The binder covers a largely hydrophobic patch of helix and loop, bordered by a short strand and the C-terminal tail, on a segment of general transcription factor II-I repeat domain-containing protein 1.

Target: GSSGSSGLREQVKELFNEKYGEALGLNRPVLVPYKLIRDSPDAVEVTGLPDDIPFRNPNTYDIHRLEKILKAREHVRMVIINQSGPSSG

Starting nanobody: QVQLVESGGGLVQAGGSLRLSCAASGFIVGLSVNYWYRQAPGKEREWVAAIYPLPDRTEYADSVKGRFTISRDNAKNTVYLQMNSLKPEDTAVYYCYVKTRNSYWGQGTQVTVSA

A model of the two together, with the target as the first chain:
Amino acid sequence: GSSGSSGLREQVKELFNEKYGEALGLNRPVLVPYKLIRDSPDAVEVTGLPDDIPFRNPNTYDIHRLEKILKAREHVRMVIINQSGPSSG
Amino acid sequence: QVQLVESGGGLVQAGGSLRLSCAASGFIVGLSVNYWYRQAPGKEREWVAAIYPLPDRTEYADSVKGRFTISRDNAKNTVYLQMNSLKPEDTAVYYCYVKTRNSYWGQGTQVTVSA
């Protein structure tokens, strides 16, 4: 069958889970909560993706985007961003 | 800035139940691993339970398995610890904790279990 993208897709999922775990200060991958991030897009900053590639669930990328992301994998970073204004006190 | 505020502590008889709450601000609780720790008098702070972002995976210290349940309500940005079948050895200050780039601890809530 046409299995080339499924291997790449799993590798990109693994990459994102690794970078998410690092953003949480852990030495292990953590499943990325894509729905929650989509609903609060300012809550997580993702940098280092190739131009023209928005951060999304890897299930939604075509094979060319998956390849581009993997070529850039050492540049991918995630940071969790505060959502609320300053707390009083 | 991340703020965590625990509530729900108190005095309860052995065998009773309490539900602790950890209300978060300055951060979305569903994005991180959320933890409960406790510290009994004269002892070091010890891990009790954890809940992961997704799937809602939970982990427990052996001493509380089957009695305590950690949960999360993303709409209220709140993490809970349901404590059932309480024992005097559960007496402690309970803290919620989250780590992002920094470590954030709540002020703690006292739980006292009398015989």

Every structure and binding outcome here is computed, not measured. Numbering is sequential along each chain, and residues belong to the nanobody unless marked as the target's. Each variant is built on the baseline, the best design so far.

We begin with Gly26 to Gln, Phe27 to Met and Val33 to Trp in CDR1, plus Pro53 to Met in CDR2. Predicted affinity falls sharply, and no reliable pose emerges. Pro53 originally rests against target Val30 and Pro33, so losing its rigid ring may matter, but the four mutations cannot be separated.

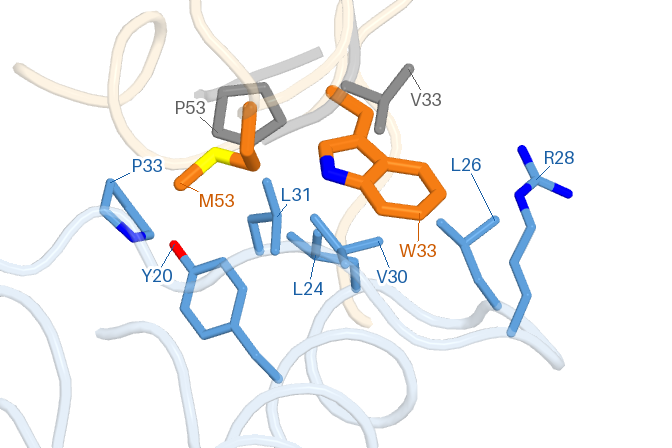
Pro53 to Met and Val33 to Trp, overlaid on the baseline pose near target Leu24, Val30 and Pro33, with old side chains gray, new ones orange and target residues blue. Dashes in these pictures mark polar contacts in a single prediction; the text counts only contacts that most of the models share.

According to the prediction, combining Phe27 to Trp, Tyr35 to Trp (CDR1), Pro53 to Met and Thr100 to Phe (CDR3) makes binding far worse. The complex cannot be placed with confidence. Pro53 is again replaced, but alongside three enlargements at positions with little or no contact.

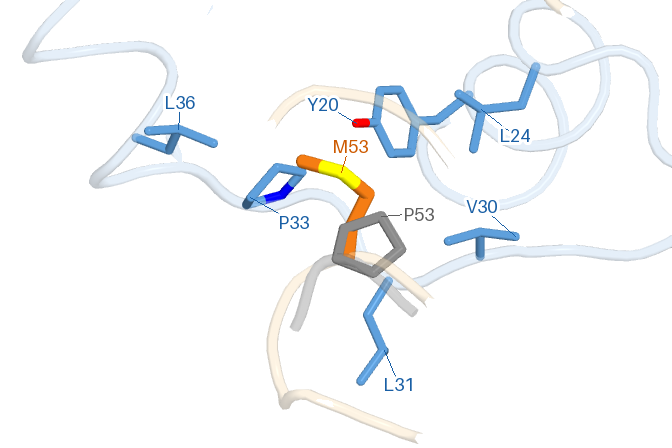
Pro53 to Met near target Val30, Leu31 and Pro33.

With Tyr35 to Phe and Tyr52 to Gly (CDR2), the modelled nanobody associates much less readily and finds no dependable pose. Both tyrosines lie near target Arg28, and Tyr52 hydrogen-bonds to it. Removing both hydroxyls plausibly leaves that arginine without a partner.

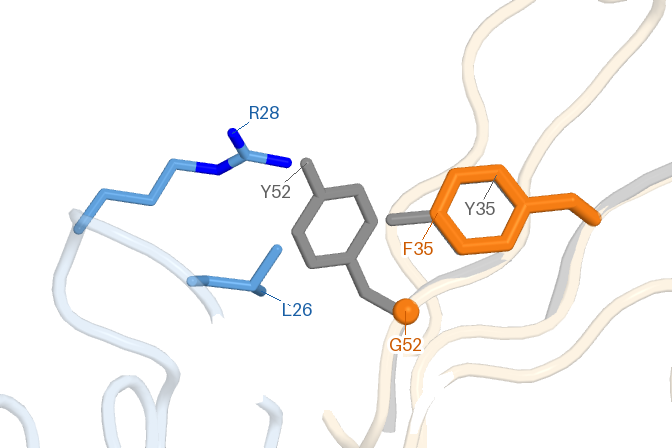
Tyr52 to Gly and Tyr35 to Phe, overlaid on the baseline pose beside target Leu26 and Arg28.

Next come Leu31 to Trp (CDR1), Tyr52 to Leu, Leu54 to Arg (CDR2) and Thr100 to Lys, which severely impair predicted binding. The new pose is uncertain. In the baseline, Leu31 nestles against target Leu36, Ala43 and Val44, its backbone bonded to target Tyr20. Tryptophan may crowd this site, and leucine cannot supply Tyr52's hydrogen bond.

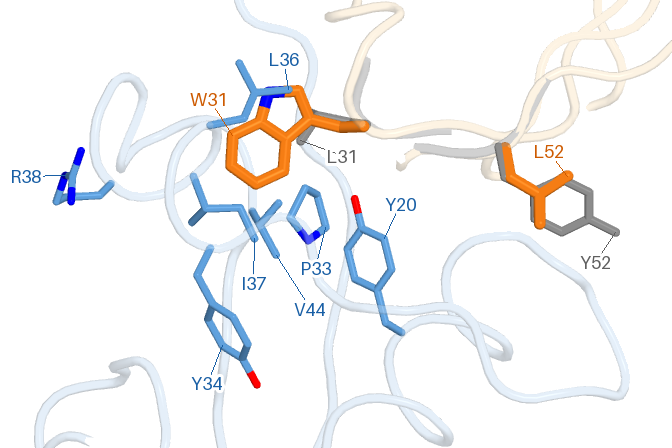
Leu31 to Trp and Tyr52 to Leu, overlaid on the baseline pose with target Tyr20, Leu36 and Val44.

The variant with Gly26 to Ala, Ser32 to Tyr (CDR1), Val33 to Asp and Leu54 to Ile is expected to bind far less strongly. No convincing complex forms in the model. Ser32 and Val33 both graze target Leu24, a nonpolar neighbour that may suit neither a bulky ring nor a charge.

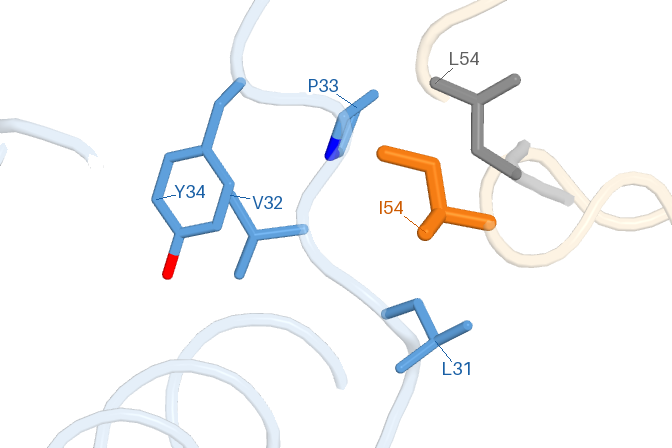
Leu54 to Ile, overlaid on the baseline pose near target Leu31, Pro33 and Tyr34.

For Gly30 to Trp and Leu31 to Trp, both in CDR1, computed affinity drops steeply and the pose is unresolved. Gly30 only skims target Pro33 and Leu36, so adjacent indole rings may need more room than exists. The starting design remains the baseline.

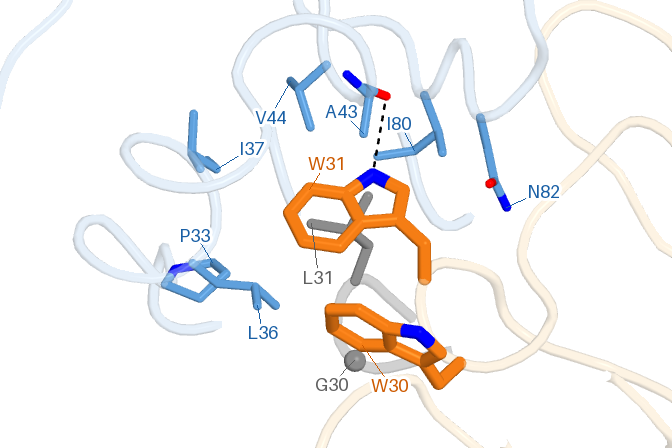
Leu31 to Trp and Gly30 to Trp near target Pro33, Leu36 and Val44.

The prediction has Ser32 to Val with Leu54 to Gly binding better than the baseline. Valine packs against target Leu24, which serine only brushed, a sensible pairing of nonpolar side chains. That may outweigh the losses: Gly54 leaves target Pro33, and Ile28 in CDR1 leaves target Leu36 and Gln83. Both mutations carry forward.

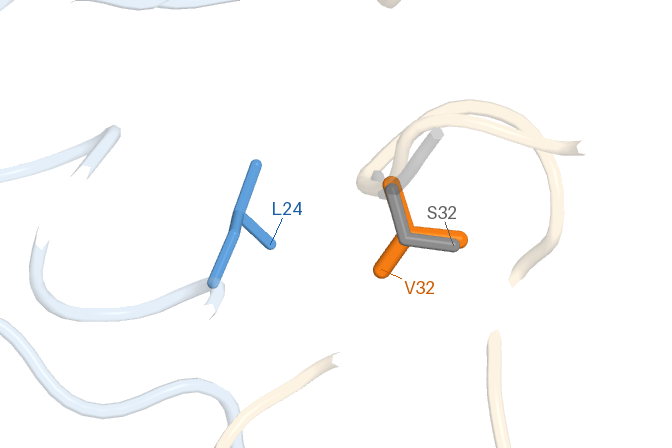
Ser32 to Val beside target Leu24.

Adding Pro55 to Asp (CDR2) and Thr100 to Ile gives a model that associates more readily. Isoleucine reaches target Ile80 on the strand, whereas threonine only grazed target Ala23. Asp55 meets target Leu31, which the proline no longer steadily touched, and Lys99 in CDR3 gains a hydrogen bond to the backbone of target Gly25. Either mutation could be responsible, and both join the baseline.

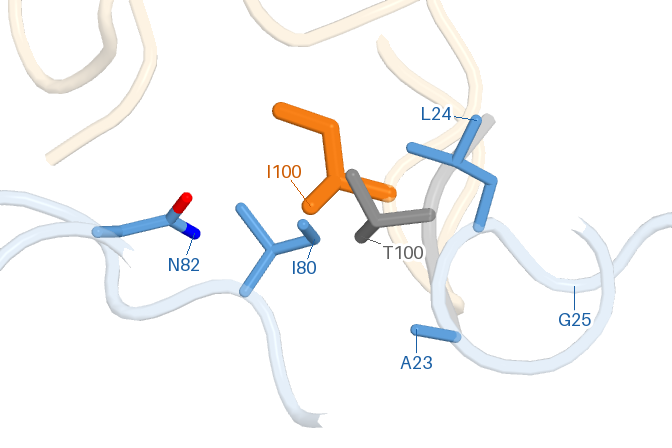
Thr100 to Ile near target Ala23, Leu24 and Ile80.

Arg101 to Gly and Asn102 to Arg, in CDR3, together weaken predicted binding. The backbone hydrogen bond from position 101 to target Leu24 disappears, perhaps because glycine loosens the loop. Position 102 makes no lasting contact either way.

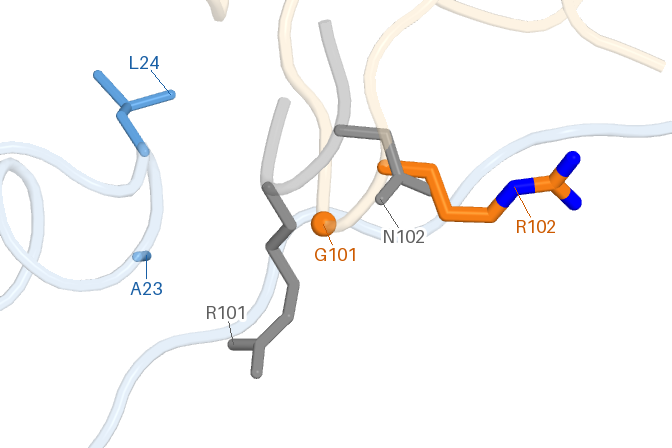
Arg101 to Gly and Asn102 to Arg near target Ala23 and Leu24.

The variant with Arg57 to Ser (CDR2) and Arg101 to Gln is expected to bind about as strongly as the baseline. Position 57 stays off the target. Hydrogen bonds from position 101, Tyr35 and Lys99 to target Leu24, Arg28 and Gly25, respectively, vanish. New packing may compensate, with framework Val2 on target Asn82 and Tyr52 on target Arg28 and Val30. The baseline stands.

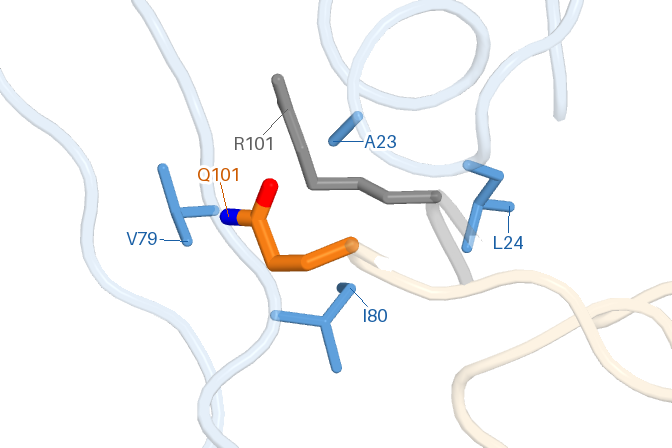
Arg101 to Gln near target Leu24, Val79 and Ile80.

With Gly26 to Ser, Tyr52 to His, Asp55 to Ser and Ile100 to Val, predicted affinity worsens greatly. Ser55 and Val100 keep their packing partners, but position 26 loses its backbone bond to target Gln83, and the shorter His52 scarcely reaches target Arg28. The Tyr35 and Lys99 hydrogen bonds also go, suggesting that the polar losses drive the decline.

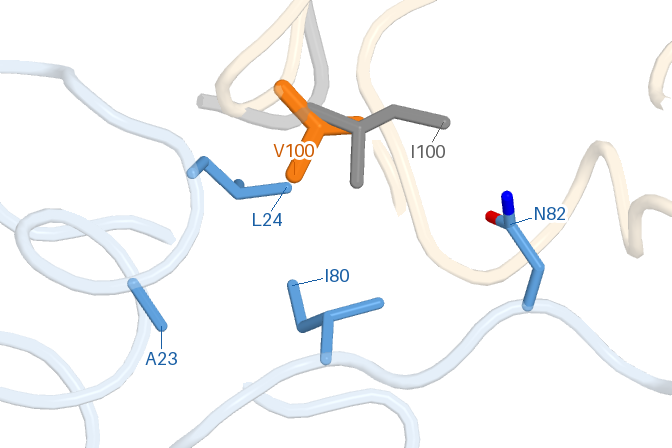
Ile100 to Val near target Leu24, Ile80 and Asn82.

By the prediction, Val29 to Ala (CDR1), Tyr35 to Trp, Arg57 to Ser and Arg101 to Gln together bind better than the baseline. Trp35 trades a hydrogen bond with target Arg28 for packing on target Leu26, while Gln101 keeps the backbone bond to target Leu24. Positions 29 and 57 make no steady contact. Since the last two mutations were neutral as a pair, the broad tryptophan ring is a plausible contributor, though Ala29 could act indirectly. All four carry forward.

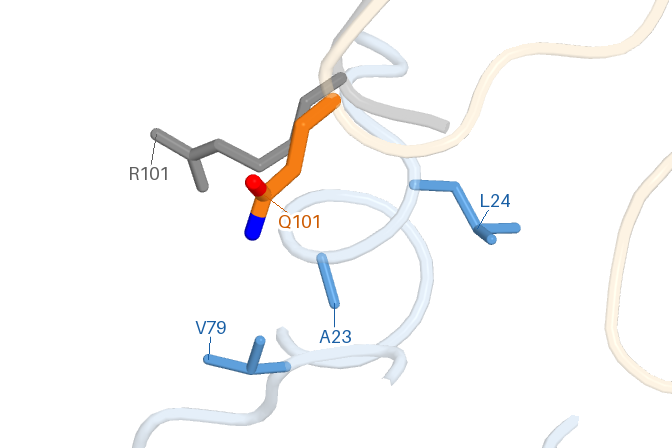
Arg101 to Gln near target Ala23, Leu24 and Val79.

Given Leu31 to Phe and Asp55 to Gly, the modelled nanobody associates less readily. Phenylalanine keeps the baseline contacts and adds target Ile37, Ala43 and Val44. However, Gly55 lets go of target Leu31, and Ile28, which had returned to target Leu36, loses it again. Those losses may outweigh the extra packing.

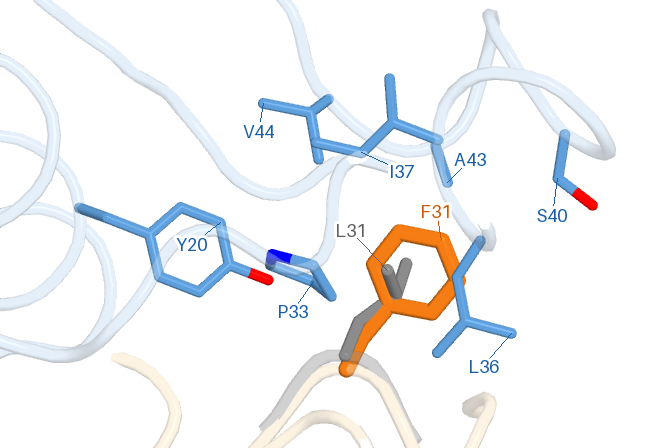
Leu31 to Phe among target Tyr20, Leu36, Ile37 and Val44.

Ile28 to Trp with Gly30 to Asp lowers predicted affinity. Trp28 leaves target Leu36 to pack along target Ser84, Gly85 and Pro86, bonding to the serine's backbone, and Ser25 and Gly26 also gain tail contacts. Asp30 now lies against target Leu36. A charge on that leucine may be costly, and a probably flexible tail may offer little in return.

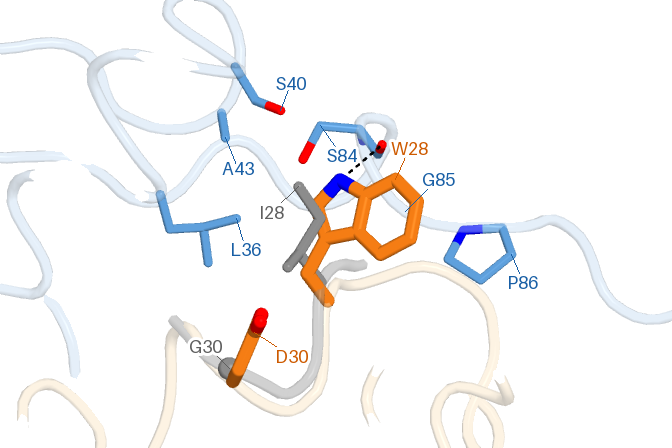
Ile28 to Trp and Gly30 to Asp near target Leu36, Ser84 and Pro86.

The variant with Phe27 to His and Gln101 to Ile is expected to bind less strongly. Ile101 preserves the backbone bond to target Leu24, and His27 gives up only a glancing touch on target Asn82. These changes explain little, although Ile28 again slips off target Leu36.

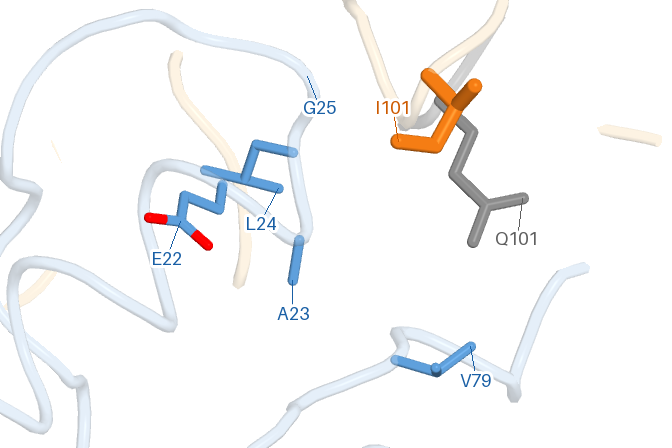
Gln101 to Ile near target Ala23, Leu24 and Val79.

For Leu31 to Trp and Val33 to Tyr, computed affinity falls drastically, with no trustworthy pose. Both mutations enlarge side chains that already fit, against target Leu36 and Val30 respectively. Every variant containing Trp31 fares this way, which suggests crowding, though it is never tested alone.

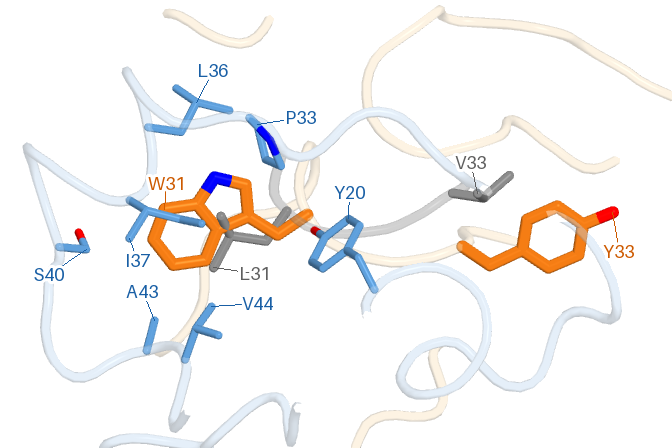
Leu31 to Trp near target Tyr20, Leu36 and Val44.

The best design overall therefore carries Val29 to Ala, Ser32 to Val, Tyr35 to Trp, Leu54 to Gly, Pro55 to Asp, Arg57 to Ser, Thr100 to Ile and Arg101 to Gln. It is predicted to bind far better than the start, with a confidently modelled interface.

Final nanobody: QVQLVESGGGLVQAGGSLRLSCAASGFIAGLVVNWWYRQAPGKEREWVAAIYPGDDSTEYADSVKGRFTISRDNAKNTVYLQMNSLKPEDTAVYYCYVKIQNSYWGQGTQVTVSA

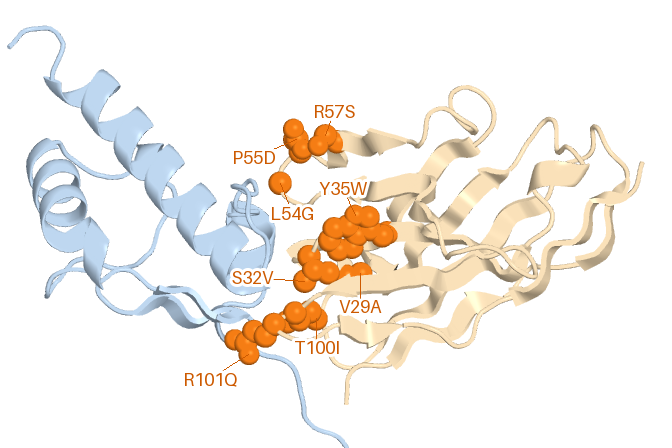
The final complex, with the target pale blue, the nanobody pale orange and side chains that differ from the start as orange spheres.

For this target, the predictions favor moderately sized nonpolar side chains on its hydrophobic patch: Ile28 and Leu31 on target Leu36, Val32 on target Leu24, Val33 and Pro53 around target Val30, and Ile100 on target Ile80. A large ring is accommodated at position 35, against target Leu26, and position 55 seems to want a side chain that reaches target Leu31.

They also favor keeping the hydrogen bonds from Tyr52 to target Arg28 and Lys99 to target Gly25, along with those from the backbones of Gly26, Leu31 and Gln101 to target Gln83, Tyr20 and Leu24, respectively. Framework Gln1 and Val2 hold the tail.

With the caution that every mutation was tested in combination, the predictions argue against large aromatics at positions 30 to 33, replacing Tyr52 or Pro53, glycine at 101, and trading the nonpolar contact on target Leu36 for more contact with the tail.